# Redesigning a minibinder for an amidohydrolase-related protein

The target is an amidohydrolase-related domain-containing protein from Actinomycetota.

Target sequence: MIIDAHVRLGTGREVDLTVEQLLATMDTLGIDHALVAPDERCTAYDNREGNEAVCSAAEASGGRLAAYAVANPWRGRSALDELARAKDAGAVALAVDPVLQGFDVLDGLLDPLLAFAGEQGWFVYIRTGTPPTALPLPAATLARRYPELRFLMGRSGATDFWIDAAPALRHAPNLHADTAYAPWDTVLSEFARDEQIGAGRCVFTTDAPYTVPRAETARILDWVTIDDTQRAEVLAGSAMRLLGANLPAGWA

Starting binder: MGKPVEEMKEKRKKSRELVKKLLKDPDPSSALFKLKRAFEQFHKDFKRIYDKNPEELDDDENFDALFKLYRAMNQEMDDVYVKLRKRREEERR

A model of the two together, with the target as the first chain:
Amino acid sequence: MIIDAHVRLGTGREVDLTVEQLLATMDTLGIDHALVAPDERCTAYDNREGNEAVCSAAEASGGRLAAYAVANPWRGRSALDELARAKDAGAVALAVDPVLQGFDVLDGLLDPLLAFAGEQGWFVYIRTGTPPTALPLPAATLARRYPELRFLMGRSGATDFWIDAAPALRHAPNLHADTAYAPWDTVLSEFARDEQIGAGRCVFTTDAPYTVPRAETARILDWVTIDDTQRAEVLAGSAMRLLGANLPAGWA
Amino acid sequence: MGKPVEEMKEKRKKSRELVKKLLKDPDPSSALFKLKRAFEQFHKDFKRIYDKNPEELDDDENFDALFKLYRAMNQEMDDVYVKLRKRREEERR
């Protein structure tokens, strides 16, 4: 089983991805399921439009897709009302993007949204890797403040701070790293074999459309030096544990 | 071989020349930043070439030829990363 734990649907500044393109790629690559997040504009501004689009795509997918919810933390109570509406529409996790949404992970702005995620049993995806607002060590500090939540660092090595990802993961047991856009296969192998991290904290994502999904999938299947048990964790097991009680029917 | 493979060969040649120079950089921290940027550019080039050629790269032989070039350069950069990381660790002692 292969679960792609993060894909961004819709129109970005440089790239886009339709549901039809995503499903066709998944069929070609043998990816059984994907978690879909709203596009950049909807993540930053038009949260409801984005949540409706990804929740509708998930509902229409025949059990192939599940949706992240987004809400800009600057909107206060309105953000919480939108997350509640997205939860009722079938969303299974929270996605946040400090750069697109204009906040610092440690400034306290996110706290009400994290409390809501805790009430729903949702894990929290944080887009990381871009200074100054979205770094691995601050994400680990946040994760330690919320030990009952599960966190996923998006693009764990896309920036200058891949070296810091391992210390962050060791610091916060509830922090996870995705595999997308990883610059060096050696780093992924080291995460999986590290006694304080392990393959159960590494989560397969393609982060389409920003990557080449065929290359990201082949990396985990064929290139990274890990054993078959570790590979099964990275490809699916880790994502299933992130989802927990929100794991969709038929994904197990 | 088609146009996408020829273009990727040229991108790899440029990346390889840059990466070889990074092993000689006297500052391993600076070299690591430059290596990261070289990888980012090479990945963007690979994705652009892949996205521009959907019909040609639907052929498995054509895709495999392109993919081997990407993978080989990625491995070369990984090898350089390991060496530069070790040098930086030694200099920080």
């Amino acid at each position: 089983m292969i679960i792609d734990a993060h894909v961004r649907l819709g129109t970005g500044r440089e790239v886009d991805l339709t549901v039809e393109q995503l499903l066709a790629t998944m069929d070609t690559l043998g990816i059984d399921h994907a978690l879909v997040a709203p596009d950049e504009r909807c993540t930053a501004y038009d949260n409801r439009e984005g949540n409706e689009a990804v929740c509708s795509a998930a509902e229409a997918s025949g059990g192939r897709l599940a949706a992240y919810a987004v809400a800009n933390p600057w909107r206060g109570r309105s953000a919480l009302d939108e997350l509640a509406r997205a939860k009722d529409a079938g969303a299974v996790a929270l996605a946040v993007d400090p750069v697109l949404q204009g906040f610092d992970v440690l400034d306290g702005l996110l706290d009400p949204l994290l409390a809501f995620a805790g009430e729903q049993g949702w894990f929290v995806y944080i887009r990381t890797g871009t200074p100054p607002t979205a770094l691995p060590l601050p994400a680990a500090t946040l994760a330690r403040r919320y030990p009952e939540l599960r966190f996923l660092m998006g693009r764990s090595g896309a920036t200058d701070f891949w070296i810091d990802a391992a210390p962050a993961l060791r610091h916060a047991p509830n922090l996870h790293a995705d595999t997308a856009y990883a610059p060096w296969d050696t780093v992924l192998s080291e995460f999986a074999r590290d006694e304080q991290i392990g393959a159960g904290r590494c989560v397969f994502t393609t982060d389409a459309p920003y990557t080449v999904p065929r290359a990201e999938t082949a990396r985990i299947l064929d290139w990274v030096t890990i054993d078959d048990t570790q590979r099964a964790e990275v490809l699916a097991g880790s994502a299933m544990r992130l989802l927990g009680a929100n794991l969709p029917a038929g994904w197990a | 071989m088609g146009k996408p493979v020829e273009e990727m060969k040229e991108k790899r040649k440029k990346s390889r020349e840059l990466v070889k120079k990074l092993l000689k950089d006297p500052d391993p921290s600076s070299a690591l930043f430059k290596l990261k940027r070289a990888f980012e550019q090479f990945h963007k080039d690979f994705k652009r070439i892949y996205d521009k050629n959907p019909e040609e790269l639907d052929d498995d032989e054509n895709f495999d030829a392109l993919f081997k070039l990407y993978r080989a350069m990625n491995q070369e950069m990984d090898d350089v990363y390991v060496k530069l990381r070790k040098r930086r660790e030694e200099e920080r002692r």

All structures and binding outcomes here are computed predictions, not measurements.

## 1. Glu40Pro

Glu40, in the binder's second helix, grazes target Thr159 and Tyr181. Does proline weaken or strengthen the association?

Result: It is predicted to weaken it, so the starting design remains the reference, our best so far. No reliable pose emerges, possibly because proline, lacking a backbone NH, disrupts the helix.

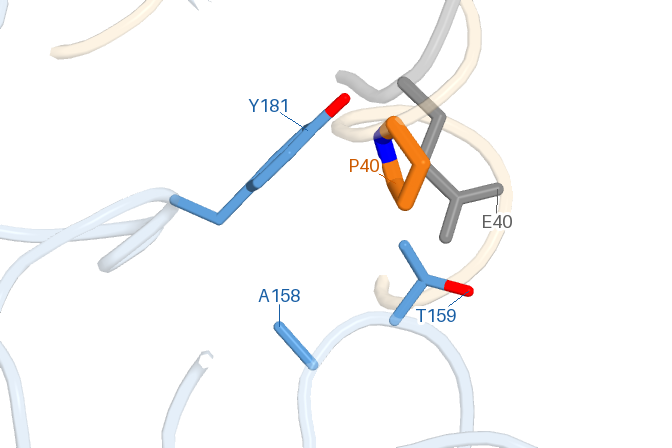
Glu40Pro near target Ala158, Thr159 and Tyr181, with the old side chain gray, the new one orange and target residues blue. In every panel, a dashed line is a polar contact in that particular model; a bond that most other predictions lack is treated as absent in the text.

## 2. His43Tyr

Binder His43, one turn along, rests against target Tyr181 and Thr211. Does tyrosine bind more tightly or more loosely?

Result: Far more tightly, by prediction, and this becomes the reference. Tyr43 keeps both contacts and adds hydrogen bonds to target Glu216 and the Val212 backbone. Its longer reach probably brings these polar partners within range. Elsewhere, binder Asn74 and Met77 engage target Pro183 and Trp184, respectively.

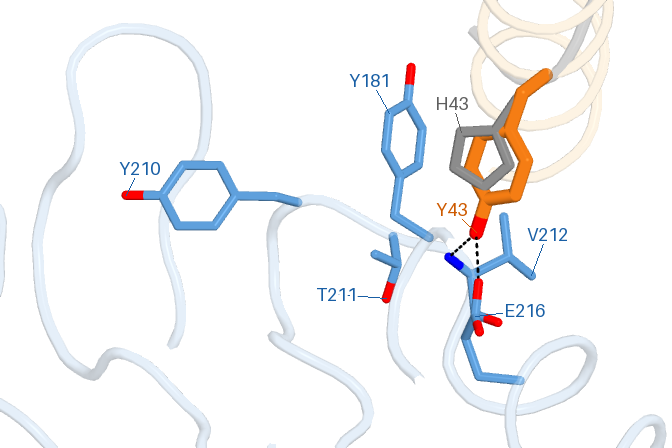
His43Tyr with target Tyr181, Tyr210, Thr211, Val212 and Glu216.

## 3. Arg71Met

Arg71, in the binder's fourth helix, lies against target Trp223. Is methionine a downgrade or an upgrade?

Result: A large predicted downgrade, with no dependable pose. Arginine's flat, charged tip often pairs well with aromatic rings, and methionine may be a poor stand-in.

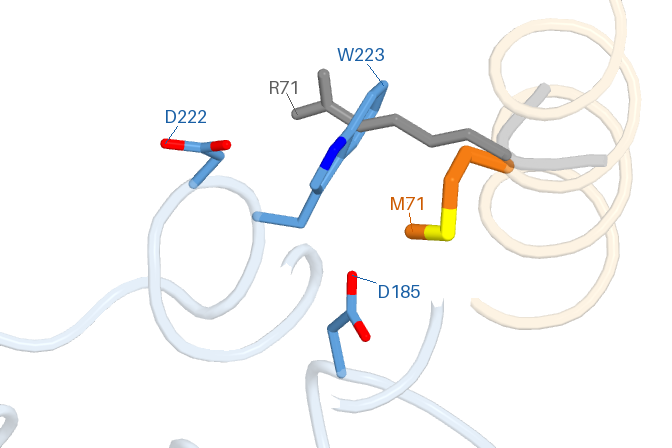
Arg71Met with target Asp185, Asp222 and Trp223.

## 4. Asn74Tyr/Asp78Leu/Arg88Glu

Along the binder's fourth helix, Asn74 hydrogen-bonds to the target's Pro183 backbone. Asp78 touches target Trp184 and hydrogen-bonds to Asp185 and Thr186, while Arg88 brushes target Ile163. Is this trio good or bad news?

Result: Very bad news for predicted binding, and the pose is uncertain. Leucine cannot make Asp78's hydrogen bonds and tyrosine may crowd position 74, but no single substitution can be blamed.

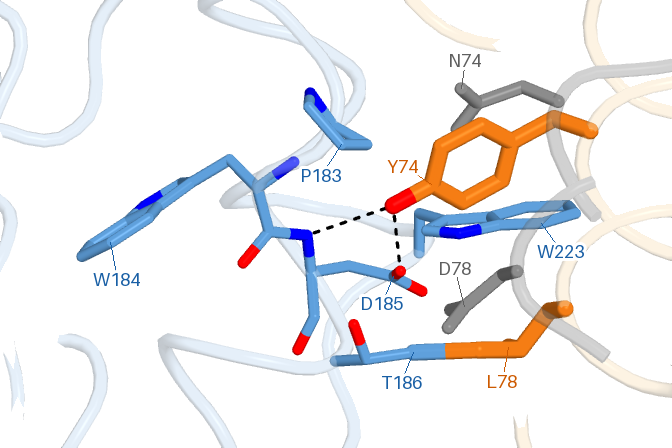
Asn74Tyr and Asp78Leu with target Pro183, Trp184, Asp185, Thr186 and Trp223.

## 5. Tyr81Phe

Binder Tyr81, also in the fourth helix, nestles against target Trp162, Trp184 and Val187. Where does phenylalanine land relative to the reference?

Result: Below it in predicted binding. The ring keeps all three partners, yet contacts disappear elsewhere, including binder Asp60's salt bridge to target Arg214 and binder Asn74's hydrogen bond. The local packing does not explain the drop.

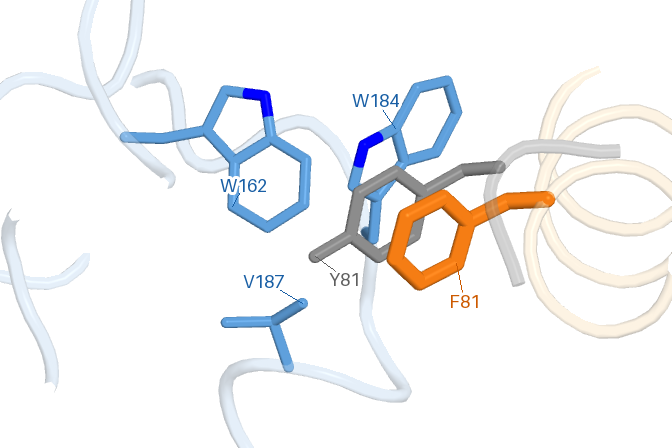
Tyr81Phe with target Trp162, Trp184 and Val187.

## 6. Lys47Arg

Lys47, in the binder's second helix, lies along target residues Tyr210 to Val212 and hydrogen-bonds to the backbones of Pro209 and Thr211. Should arginine be avoided or adopted?

Result: Avoided, as predicted binding drops sharply and no convincing pose remains. The charge is unchanged, so shape is the likely problem: arginine's broad tip may not fit where lysine's compact amine meets the loop.

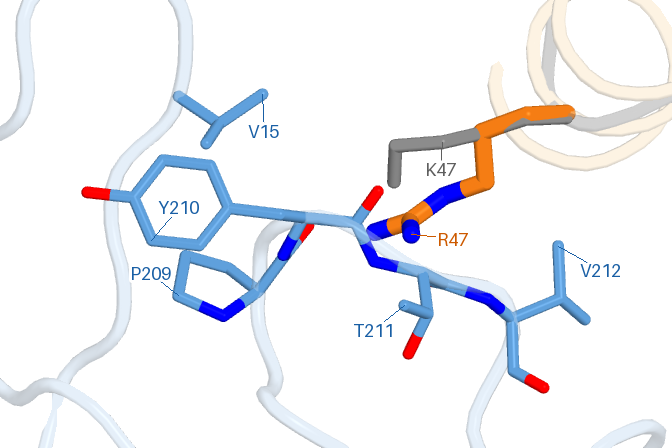
Lys47Arg, laid onto the earlier design's pose, with target Val15, Pro209, Tyr210, Thr211 and Val212.

## 7. Phe63Trp

Phe63, early in the binder's fourth helix, contacts only target Arg214. Does tryptophan weaken or strengthen the association?

Result: It strengthens it greatly in the model, giving a new reference. Trp63 spans target Val212, Arg214 and Ala215, so the larger ring probably buries more of this patch.

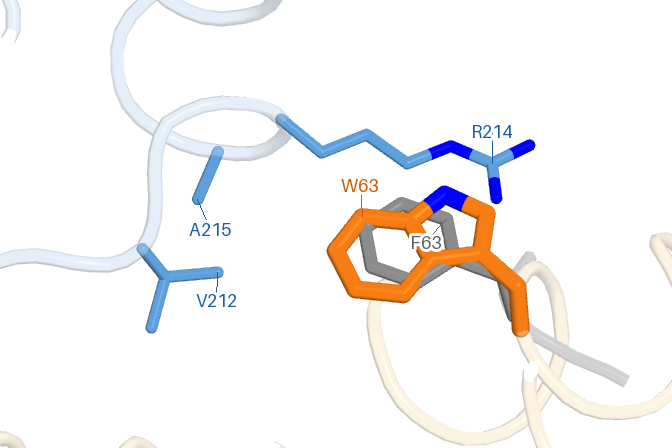
Phe63Trp with target Val212, Arg214 and Ala215.

## 8. Glu40Asp/Phe67Ala/Tyr81Phe

Binder Glu40 now touches target Thr159 and sits near the like-charged Asp160. Binder Phe67 covers target Ala215, Ala218 and Trp223, while Tyr81 meets target Trp184 and Val187. Does this combination bind more tightly or more loosely?

Result: More tightly, the prediction says, and all three carry forward in the new reference. Asp40 hydrogen-bonds to target Tyr181, and its shorter side chain may ease repulsion from Asp160. Phe81 adds target Trp162 and Ile163. Ala67 retains only Trp223, which binder Tyr70 now reaches too, while binder Lys36 loses a salt bridge to Asp160.

Tyr81Phe alone was unfavorable earlier, so either its effect depends on context or the other substitutions outweigh it.

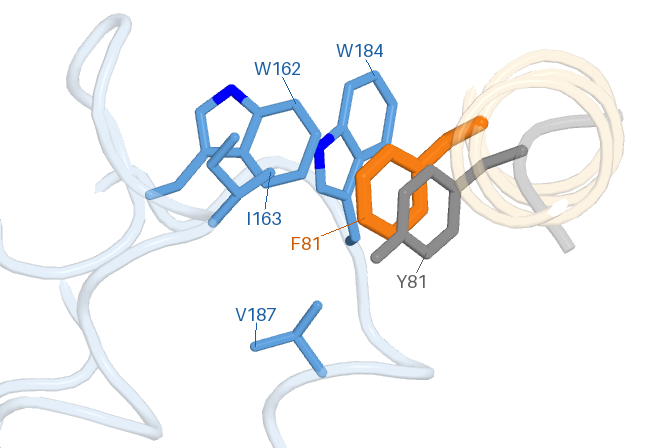
Tyr81Phe with target Trp162, Ile163, Trp184 and Val187.

## 9. Lys44Arg

Lys44, in the binder's second helix, has no lasting target contact. Is arginine a downgrade or an upgrade?

Result: Essentially a lateral move in predicted binding, so the reference stands. Arg44 finds no steady partner either, which probably explains why the swap is tolerated.

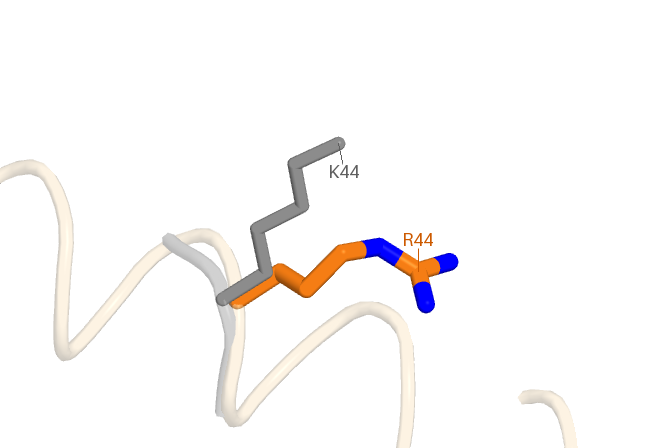
Lys44Arg, with no target residue close enough to draw.

## 10. Lys36Trp/Tyr50His/Asp79Ala

In the binder's second helix, Lys36 hydrogen-bonds to the target's Ala158 backbone and touches Thr159, Trp162 and Pro183. Binder Tyr50 leans on target Val212 and Arg214, while binder Asp79 has no steady partner. Are these substitutions good or bad news?

Result: Neither, by prediction, and they are not kept. Trp36 gives up the hydrogen bond and trades Trp162 for target Tyr181. His50 keeps only Val212, Ala79 stays unengaged, and binder Leu32 picks up target Ile163. Gains and losses may cancel.

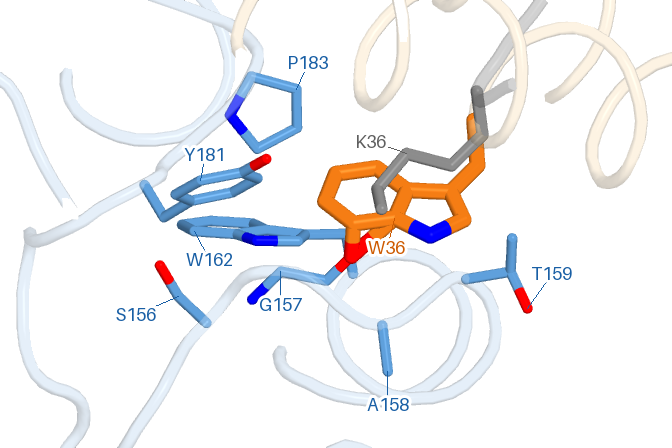
Lys36Trp with target Ser156, Gly157, Ala158, Thr159, Trp162, Tyr181 and Pro183.

## 11. Leu35Ile/Phe39Met/Asp60Trp

In the binder's second helix, Leu35 touches target Trp184, and Phe39 meets target Tyr181 and Pro183. Binder Asp60 forms a salt bridge with target Arg214. Where does this design land?

Result: Far below the reference in predicted binding. Ile35 and Trp60 make no steady contacts, and Met39 exchanges Tyr181 for target Trp162 and Trp184. Binder Met77, Asp78 and Phe81 each lose a contact. A new salt bridge from binder Arg71 to target Asp185 apparently cannot compensate, though the individual effects are inseparable.

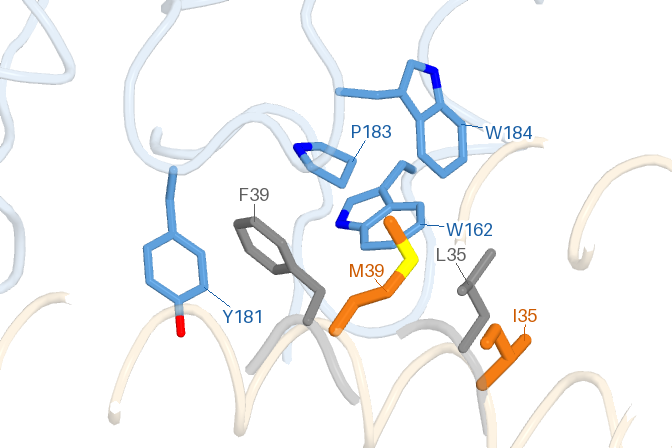
Phe39Met and Leu35Ile with target Trp162, Tyr181, Pro183 and Trp184.

## 12. Arg71Met

In the current reference, binder Arg71 both lies against target Trp223 and hydrogen-bonds to its backbone. Should methionine be avoided or adopted in this setting?

Result: Avoided, since predicted binding drops, though less steeply than before. Met71 still touches Trp223, but the hydrogen bond is gone, as is binder Ala67's contact. Both attempts suggest that arginine's charged tip offers something nonpolar packing cannot.

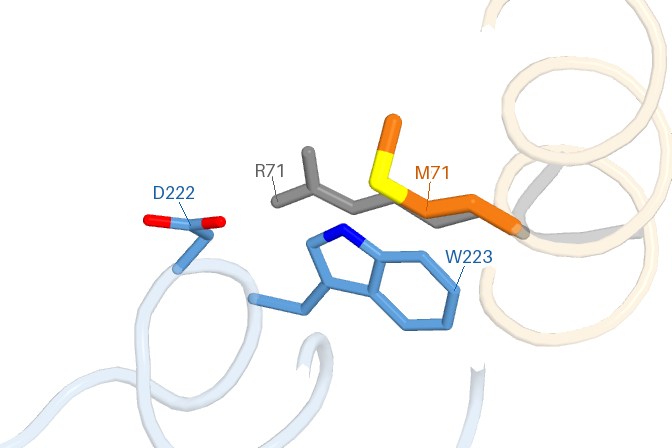
Arg71Met with target Asp222 and Trp223.

## 13. Met77Lys

Met77, in the binder's fourth helix, sits against target Trp184. Does lysine weaken or strengthen the association?

Result: It weakens it in the model. Lys77 makes no lasting contact, perhaps because its charge prefers water to this nonpolar patch. Binder Tyr70 gains a hydrogen bond to target Arg219, but the reference stands.

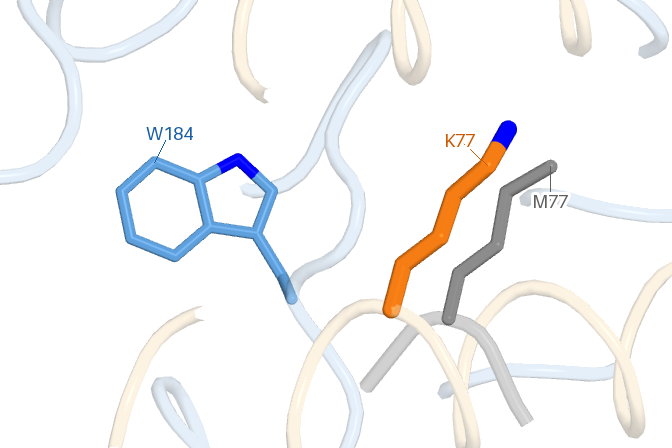
Met77Lys with target Trp184.

## 14. Tyr43Phe

Binder Tyr43 packs against target Tyr181, Thr211 and Val212, and hydrogen-bonds to Glu216 and the Val212 backbone. Does phenylalanine bind more tightly or more loosely?

Result: More loosely, by prediction. Phe43 keeps only Tyr181 and Thr211, the partners histidine had, and binder Asp78 and Phe81 each lose a contact. Together with His43Tyr, this points to the hydroxyl as the valuable feature.

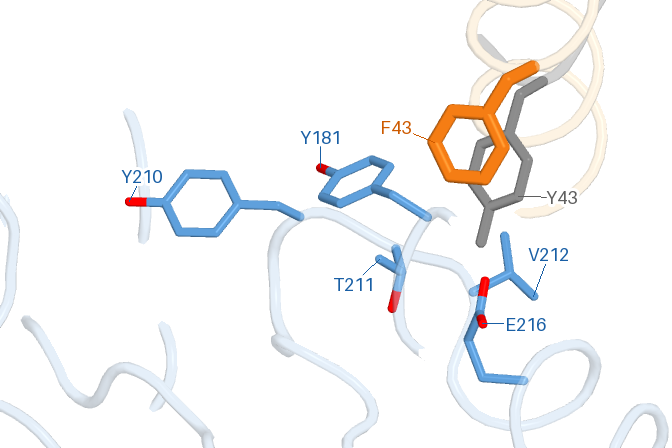
Tyr43Phe with target Tyr181, Tyr210, Thr211, Val212 and Glu216.

## What this target wants

The best is design 8, carrying Glu40Asp/His43Tyr/Phe63Trp/Phe67Ala/Tyr81Phe. It has a confidently modelled interface and is predicted to bind far better than the start.

Final binder: MGKPVEEMKEKRKKSRELVKKLLKDPDPSSALFKLKRAFDQFYKDFKRIYDKNPEELDDDENWDALAKLYRAMNQEMDDVFVKLRKRREEERR

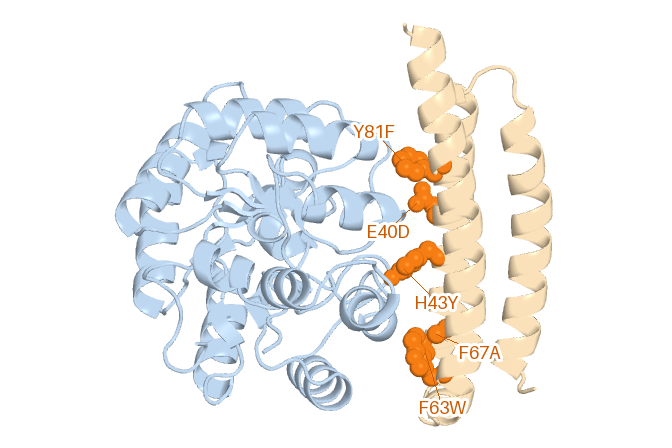
The final complex, with the target pale blue, the binder pale orange and side chains that differ from the start as orange spheres.

The predictions favor a binder whose second and fourth helices combine aromatic packing with well-placed polar groups. The clearest gains come from Tyr43, whose hydroxyl reaches target Val212 and Glu216, and Trp63, whose broad ring covers target Arg214 and Ala215. They also favor keeping Lys47 against the target's Pro209 loop, Arg71 beside target Trp223 and nonpolar Met77 on target Trp184.

Support for binder Asp40, Ala67 and Phe81 applies only to the combination. Binder Leu35, Phe39, Asp60, Asn74 and Asp78 look worth preserving, though each was changed only in a group.

The predictions argue against proline at binder position 40, charge at 77 and removing the polar tips at 43 and 71. Even a conservative swap needs care: lysine to arginine is neutral at the unengaged position 44, but very costly at 47.